Researcher: The target is a metallopeptidase family protein from Chloroflexota.

Target sequence: MNRDAFERLMAEALDALPAPFREKLDNVQVVVEDWPDRETMRLAGVRHPTQILGFYHGVPQTKRTHNYGLVLPDKISIYQFPIEIRCRTAEQVRATVQHVLRHEIAHHFGIEDERLREIGAY

Starting minibinder sequence: RRRRSTTFTIFRVRFASGKARPLVLARRRDGDVEDYSARLLGDRNREDNRSRRRLRGARVFSMRVRDGDESALVTFEKVGEYIVVREIEPER

The predicted pose of the binder on its target:
């Protein structure tokens, strides 16, 4: 699907977040990107860009320098083409975007993968 | 040429009372910033301020963020691909 349609699904996923997650979001950036970059692939330990559907970044200080001493936002990337390759329908894309976003936010707050499975946050 | 994307940045704005509300800014592909918060605020600001006001041009900009009788003046800066909060000034 085109980027605008995919970004709409991401915005809908933000709106659909459970209240406990939504209430904890502060100074966080969410962005749709085509593919993970080489640095992200190295950090994630993957050899192929389709192996990552989203990625939680601490924003590297070297990319923005010491401007103003401000706390830069955390960044959550949602990767459009890795997701679309795994999906056959628009509804599968919507569900996957929501799952990936919730998963990355949960990692921001330190919830383990096993715990996420138990509460159905996948 | 690489495709640019819209970024959504979520902040929580604290007012003088200690109450807080989310603020969601969308930085569009052309660099304009749009206040996207109405969806996340639900019914609270539906009729008063579903503002999708675009904030053009300025690298440093401010906006007044409201929740009922409360307001705060928030100053932002565009830093590379990010929007960073410089200051939050709660208003009485």
């Amino acid at each position: 699907m085109n980027r605008d349609a995919f970004e709409r699904l991401m915005a809908e996923a933000l709106d659909a977040l459970p209240a406990p997650f939504r209430e904890k979001l502060d100074n966080v950036q969410v962005v749709v990107e085509d593919w993970p970059d080489r640095e992200t692939m190295r950090l994630a330990g993957v050899r192929h860009p389709t192996q990552i559907l989203g990625f939680y970044h601490g924003v590297p200080q070297t990319k923005r320098t010491h401007n103003y001493g401000l706390v830069l936002p955390d960044k959550i990337s949602i990767y459009q083409f890795p997701i679309e390759i795994r999906c056959r329908t628009a509804e599968q894309v919507r569900a996957t975007v929501q799952h990936v976003l919730r998963h990355e936010i949960a990692h921001h707050f330190g919830i383990e993968d096993e715990r996420l499975r138990e509460i159905g946050a996948y | 040429r690489r495709r640019r994307s819209t970024t959504f940045t979520i902040f929580r704005v604290r007012f003088a009372s200690g109450k807080a509300r989310p603020l969601v800014l969308a930085r569009r592909r052309d660099g304009d910033v749009e206040d996207y918060s109405a969806r996340l605020l639900g019914d609270r600001n539906r009729e008063d301020n579903r503002s999708r006001r675009r904030l053009r041009g300025a690298r440093v900009f401010s906006m007044r963020v409201r929740d009922g009788d409360e307001s705060a003046l928030v100053t932002f800066e565009k830093v590379g691909e990010y929007i960073v909060v410089r200051e939050i000034e709660p208003e009485r």

Modeller: Every structure and outcome here is a computed prediction, plausible but unconfirmed by measurement.

Researcher: Rate the binder substitutions T6Y and T7Q together as positive, negative or null for affinity.

Modeller: Negative, by prediction. In the loop before the binder's first strand, Y6 rests against target E7 but loses threonine's side-chain hydrogen bond to it. On the strand, Q7 adds a hydrogen bond to target Q29, while binder R3 loses its salt bridge to target D34. The losses may outweigh the gain.

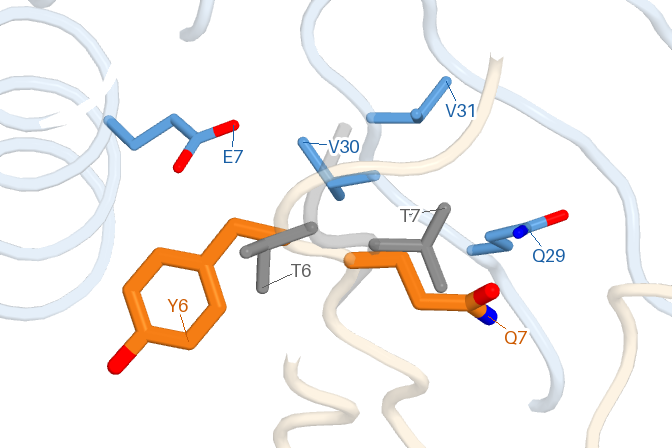
T6Y and T7Q near target E7, Q29 and V31, with old side chains gray, new ones orange and target residues blue. Each close-up shows one of several predicted models, with close polar atoms joined by dashes; the discussion ignores those that don't recur across predictions.

Researcher: Is binding lost with T9H and E77L?

Modeller: No, it's predicted to be preserved. H9, on the first strand, adds a hydrogen bond to target Q29, and L77, on the sixth, newly reaches target L70. However, binder R29 loses its salt bridges and binder E81 its backbone bond to target Q29. The starting design remains the baseline.

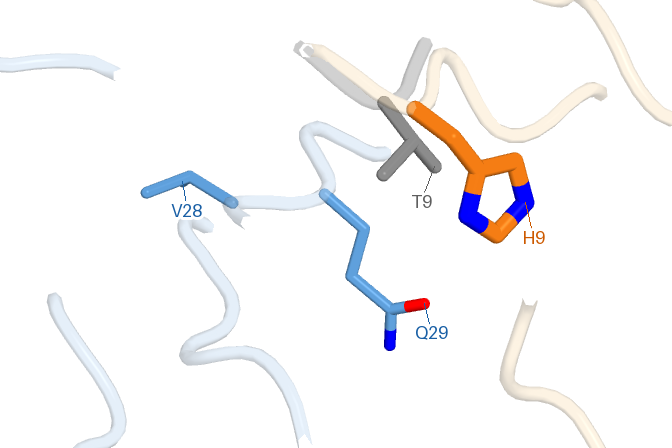
T9H beside target V28 and Q29.

Researcher: Does the binder bind the target better with R29Y and Y36I?

Modeller: Yes, better in the model, so this becomes the baseline. On the second strand, R29 had salt bridges to target D4 and E7; on the third, Y36 grazed target A11. Neither replacement makes lasting contact, but binder L41 now meets target L14 and R22. The benefit may be indirect, through how the binder sits.

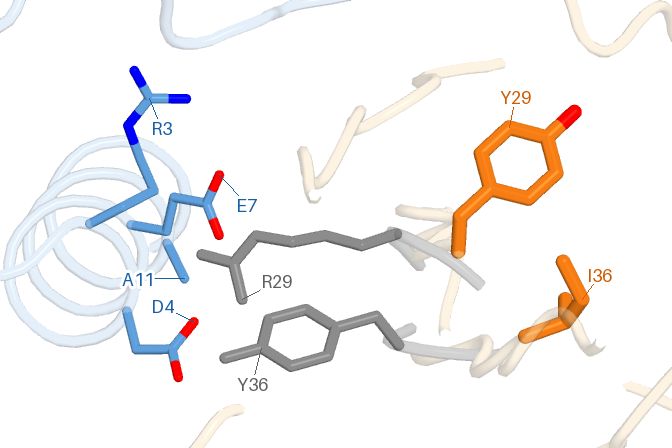
R29Y and Y36I with target R3, D4, E7 and A11.

Researcher: How does a variant with T7N, R12T, G42R and V79T look for binding?

Modeller: Poor; predicted binding deteriorates sharply. N7 gains a hydrogen bond to target Q29, but first-strand T12 loses the backbone bond to target D26, and loop residue R42 loses the one to target D15. On the sixth strand, T79 gives up valine's nonpolar contact with target L72. No single substitution can be blamed.

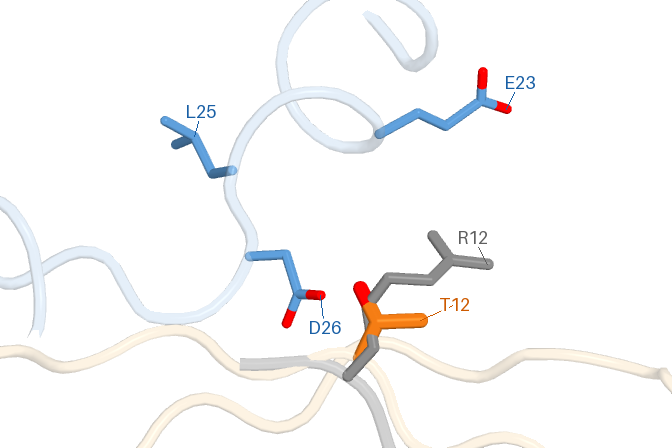
R12T near target E23, L25 and D26.

Researcher: Do T7V, P22T and D35E help or hurt?

Modeller: They help, the model suggests, and all are carried forward. V7 lies against target Q29 and V31 as threonine did, with a methyl replacing the hydroxyl. On the second strand, P22 only brushed target R22, whereas T22 leans on it and hydrogen-bonds to its backbone. Binder position 35 stays off the interface, so the other two are likelier contributors.

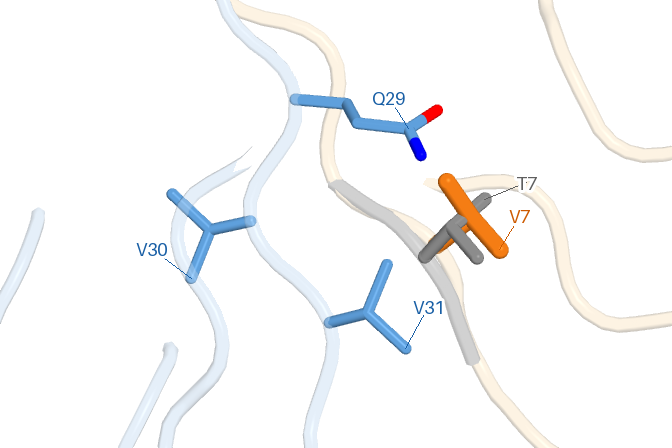
T7V beside target Q29, V30 and V31.

Researcher: Would you expect S5R, V24L, L41H and Y82K to loosen this binder's hold?

Modeller: Yes, I'd expect it to loosen. Loop residue R5 pairs with target D4 but approaches the like charge of target R3. H41 gains hydrogen bonds yet loses leucine's contact with target L14, which binder position 24 still only skims. On the seventh strand, K82 leaves target Q29 and bonds to the backbone of target P73. The new polar contacts may not repay the lost packing.

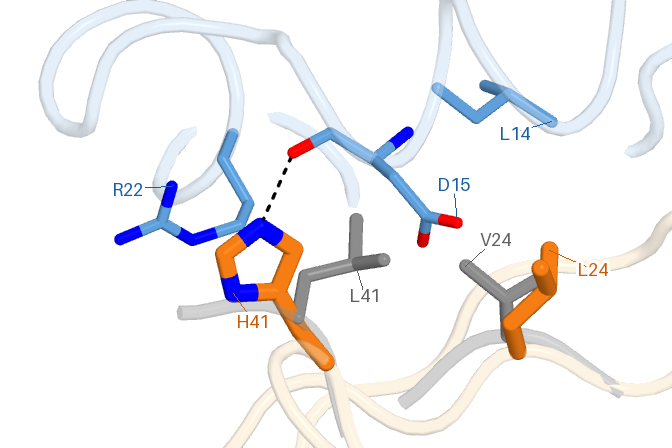
L41H and V24L near target L14, D15 and R22.

Researcher: How would you rate T6N, R12Y and R28Y for affinity?

Modeller: Strongly negative, as modelled. N6 retains the hydrogen bonds to target E7, and Y12 keeps the backbone bond to target D26 while adding a bond to target E23. But second-strand Y28 loses the salt bridge to target D4, and binder T22 leaves target R22. Removing arginines beside acidic target residues is a plausible cost.

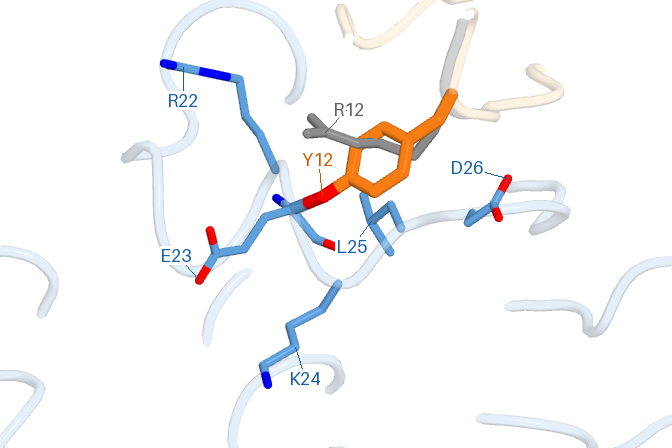
R12Y beside target residues R22 through D26.

Researcher: Is binding lost with R3I and F8V?

Modeller: Yes, predicted binding declines. First-strand F8 nestles among target M10, A11, L14 and V30. The smaller V8 keeps the backbone bond to target V30, but its side chain reaches only target M10, probably leaving that hydrophobic patch underfilled. Loop residue I3 also drops the salt bridge to target D34.

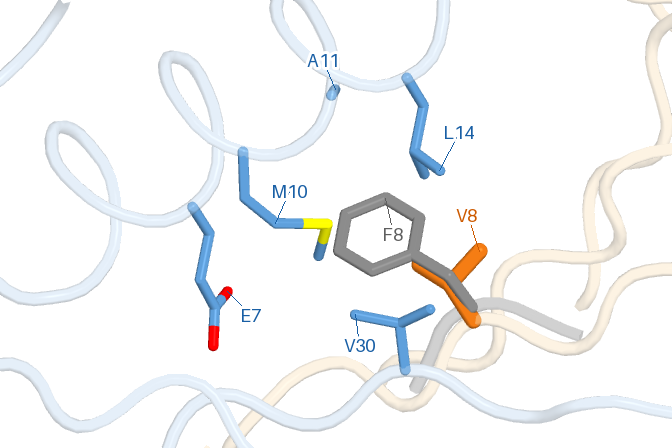
F8V with target M10, A11, L14 and V30.

Researcher: Does it bind better with R4Y, R12F, R28F and G42Y?

Modeller: No, worse, according to the prediction. Loop residues Y4 and Y42 gain no firm contact. F12 keeps arginine's contacts with target E23 and D26 without the complementary charge, and F28 loses the salt bridge to target D4. Again, rings seem poor replacements for these arginines, though neither substitution is isolated.

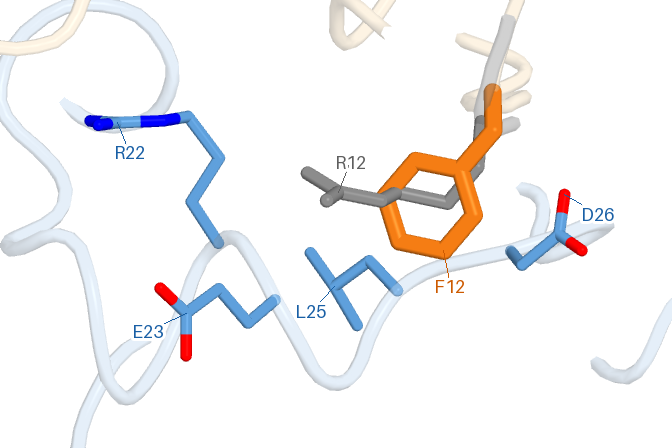
R12F near target R22, E23, L25 and D26.

Researcher: How do S5D, E35D and Y82W look for binding?

Modeller: Unremarkable, with computed binding about unchanged. D5 forms a salt bridge with target R3 but sits near target E7, so attraction and repulsion may cancel. W82 trades target Q29 for L72 while staying on target P73, and D35 remains out of contact. The baseline stands.

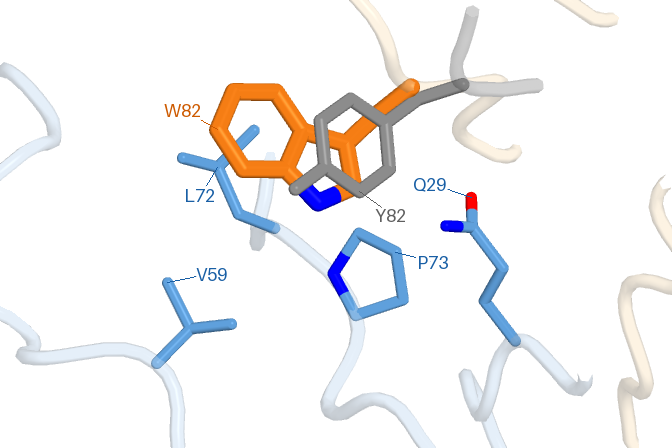
Y82W among target Q29, V59, L72 and P73.

Researcher: Do F8W, I10A and F11Y help or hurt?

Modeller: Neither, in the model. All lie on the first strand, whose backbone pairing survives. W8 covers phenylalanine's patch and extends to target E7 and V32, while A10 keeps target L25 but loses L14 and V30. Y11 stays peripheral. The larger ring may compensate for the smaller neighbour.

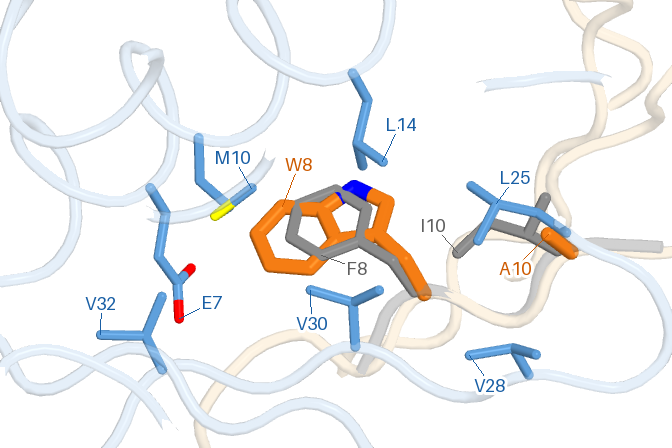
F8W and I10A with target M10, L14, L25, V30 and V32.

Researcher: Would you expect T9L, F11Y, L23F and V84R to loosen the hold?

Modeller: No, they're predicted to tighten it, and this variant becomes the baseline. L9 settles against target P73, whereas threonine only grazed target V28 and Q29. On the seventh strand, position 84 shifts from target L70 to P73. Y11 and second-strand F23 make little or no contact. Binder G42 and E81 regain backbone bonds to target D15 and Q29. Covering the nonpolar proline ring may help, but the credit belongs to the set.

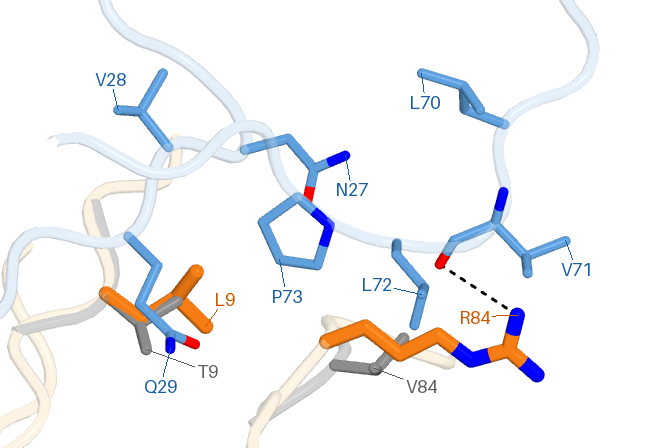
V84R and T9L near target Q29, L70, L72 and P73.

Researcher: Rate R3K, G42R, Y82W and R84F for affinity.

Modeller: Negative, the prediction says. W82 and F84 both stay on target P73 and spread to nearby residues. However, K3 crowds the positive target R3, and R42 approaches target R22 while losing glycine's backbone bond to target D15. Repulsion and that lost bond may outweigh the aromatic contacts.

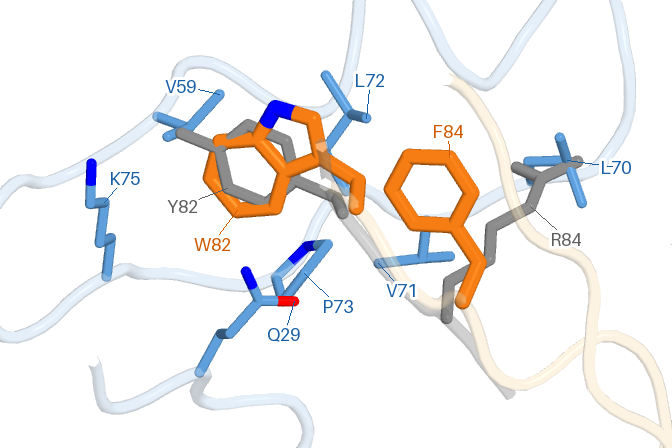
Y82W and R84F with target Q29, L70, L72, P73 and K75.

Researcher: Is binding lost with V7D, F8T and I10V?

Modeller: Yes, modelled binding declines. D7 adds a hydrogen bond to target Q29, but T8 loses all of phenylalanine's hydrophobic contacts and V10 no longer reaches target L14. The preceding binder loop sheds hydrogen bonds too. Positions 8 and 10 keep their backbone pairing, which suggests that pairing needs nonpolar bulk alongside it.

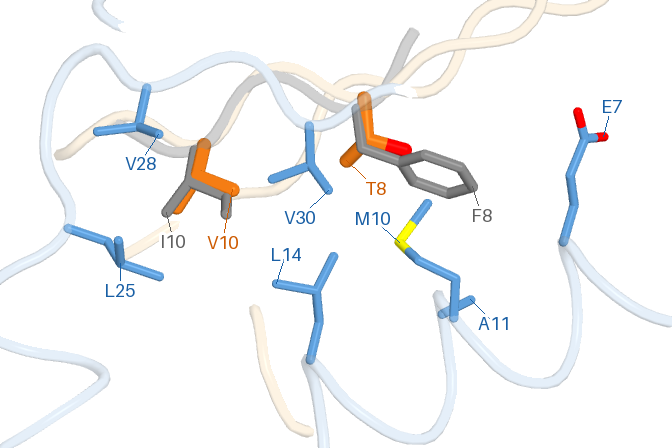
I10V and F8T near target M10, A11, L14, L25 and V30.

Researcher: Does it bind better with E35D and E81D?

Modeller: No, about the same is predicted. Binder position 35 still has no partner. The shorter loop residue D81 loses the salt bridge to target K75 but keeps its backbone bond to target Q29, so that bridge appears dispensable.

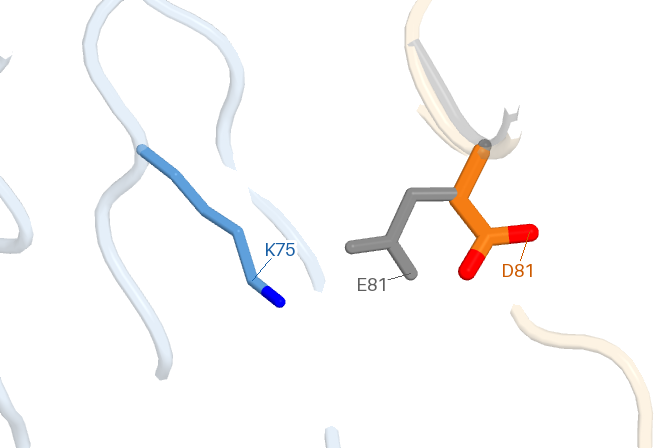
E81D beside target K75.

Researcher: How do G42I and R44K look for binding?

Modeller: Poor; binding is expected to weaken. I42 touches target R22 but gives up the backbone bond to target D15, and neighbouring binder L41 loses that aspartate too. K44, like arginine, only brushes it. Glycine may permit a loop shape that bulkier residues disfavor.

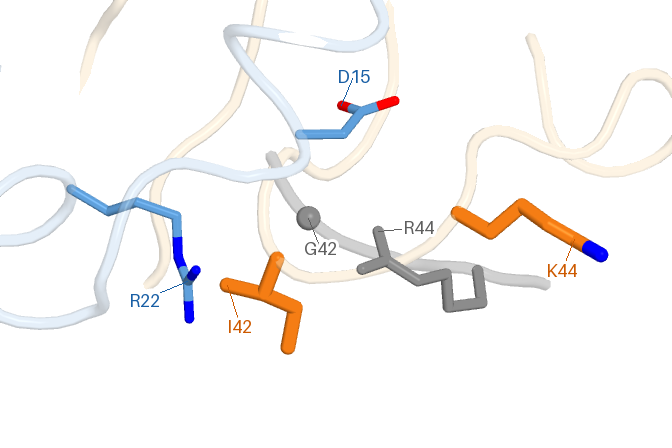
R44K and G42I near target D15 and R22.

Researcher: Do R3E, L40F, E81D and I83W help or hurt?

Modeller: They hurt badly in the prediction. E3 loses a marginal contact with target R3, and third-strand F40 still only skims target D15. Seventh-strand W83 keeps its backbone bond to target Q29, but D81 now loses both target Q29 and K75. E81D was tolerated earlier, and the contacts don't fully explain so large a drop.

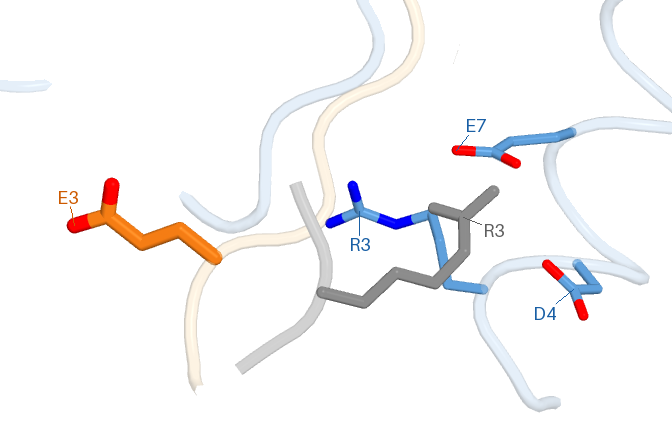
Binder R3E near target R3, D4 and E7.

Researcher: Which design comes out best overall?

Modeller: The one carrying T7V, T9L, F11Y, P22T, L23F, R29Y, D35E, Y36I and V84R. It is predicted to bind far better than the start, with a confidently modelled interface.

Final sequence: RRRRSTVFLIYRVRFASGKARTFVLARRYDGDVEEISARLLGDRNREDNRSRRRLRGARVFSMRVRDGDESALVTFEKVGEYIRVREIEPER

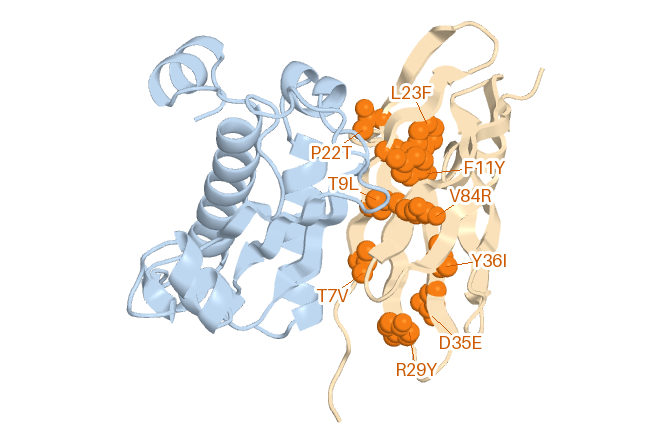
The final complex, with the target pale blue, the binder pale orange and side chains that differ from the start as orange spheres.

Researcher: What does this target want from a binder?

Modeller: The predictions favor a strand that pairs with the target's backbone, through binder position 8 to target V30 and position 10 to target N27 and V28. Position 8 suits a large aromatic against target M10, A11 and L14. Isoleucine suits position 10, although alanine is tolerated alongside W8. The best design extends this nonpolar surface with V7 on target Q29, L41 on target L14, and V79, L9, Y82 and R84 around target L72 and P73.

Around that core, they favor binder T6 bonding to target E7, T22 bonding to the backbone of target R22, and glycine at 42 beside target D15. Binder arginines face the acidic spots: R12 by target E23 and D26, R28 by target D4 and R39 by target D15.

They disfavor shrinking binder position 8, adding bulk at 42, removing the charges at 12 and 28, and bringing more positive charge close to target R3 or R22. Extra hydrogen bonds to target Q29 bring no evident benefit. Since every variant combines substitutions, each of these preferences remains an inference.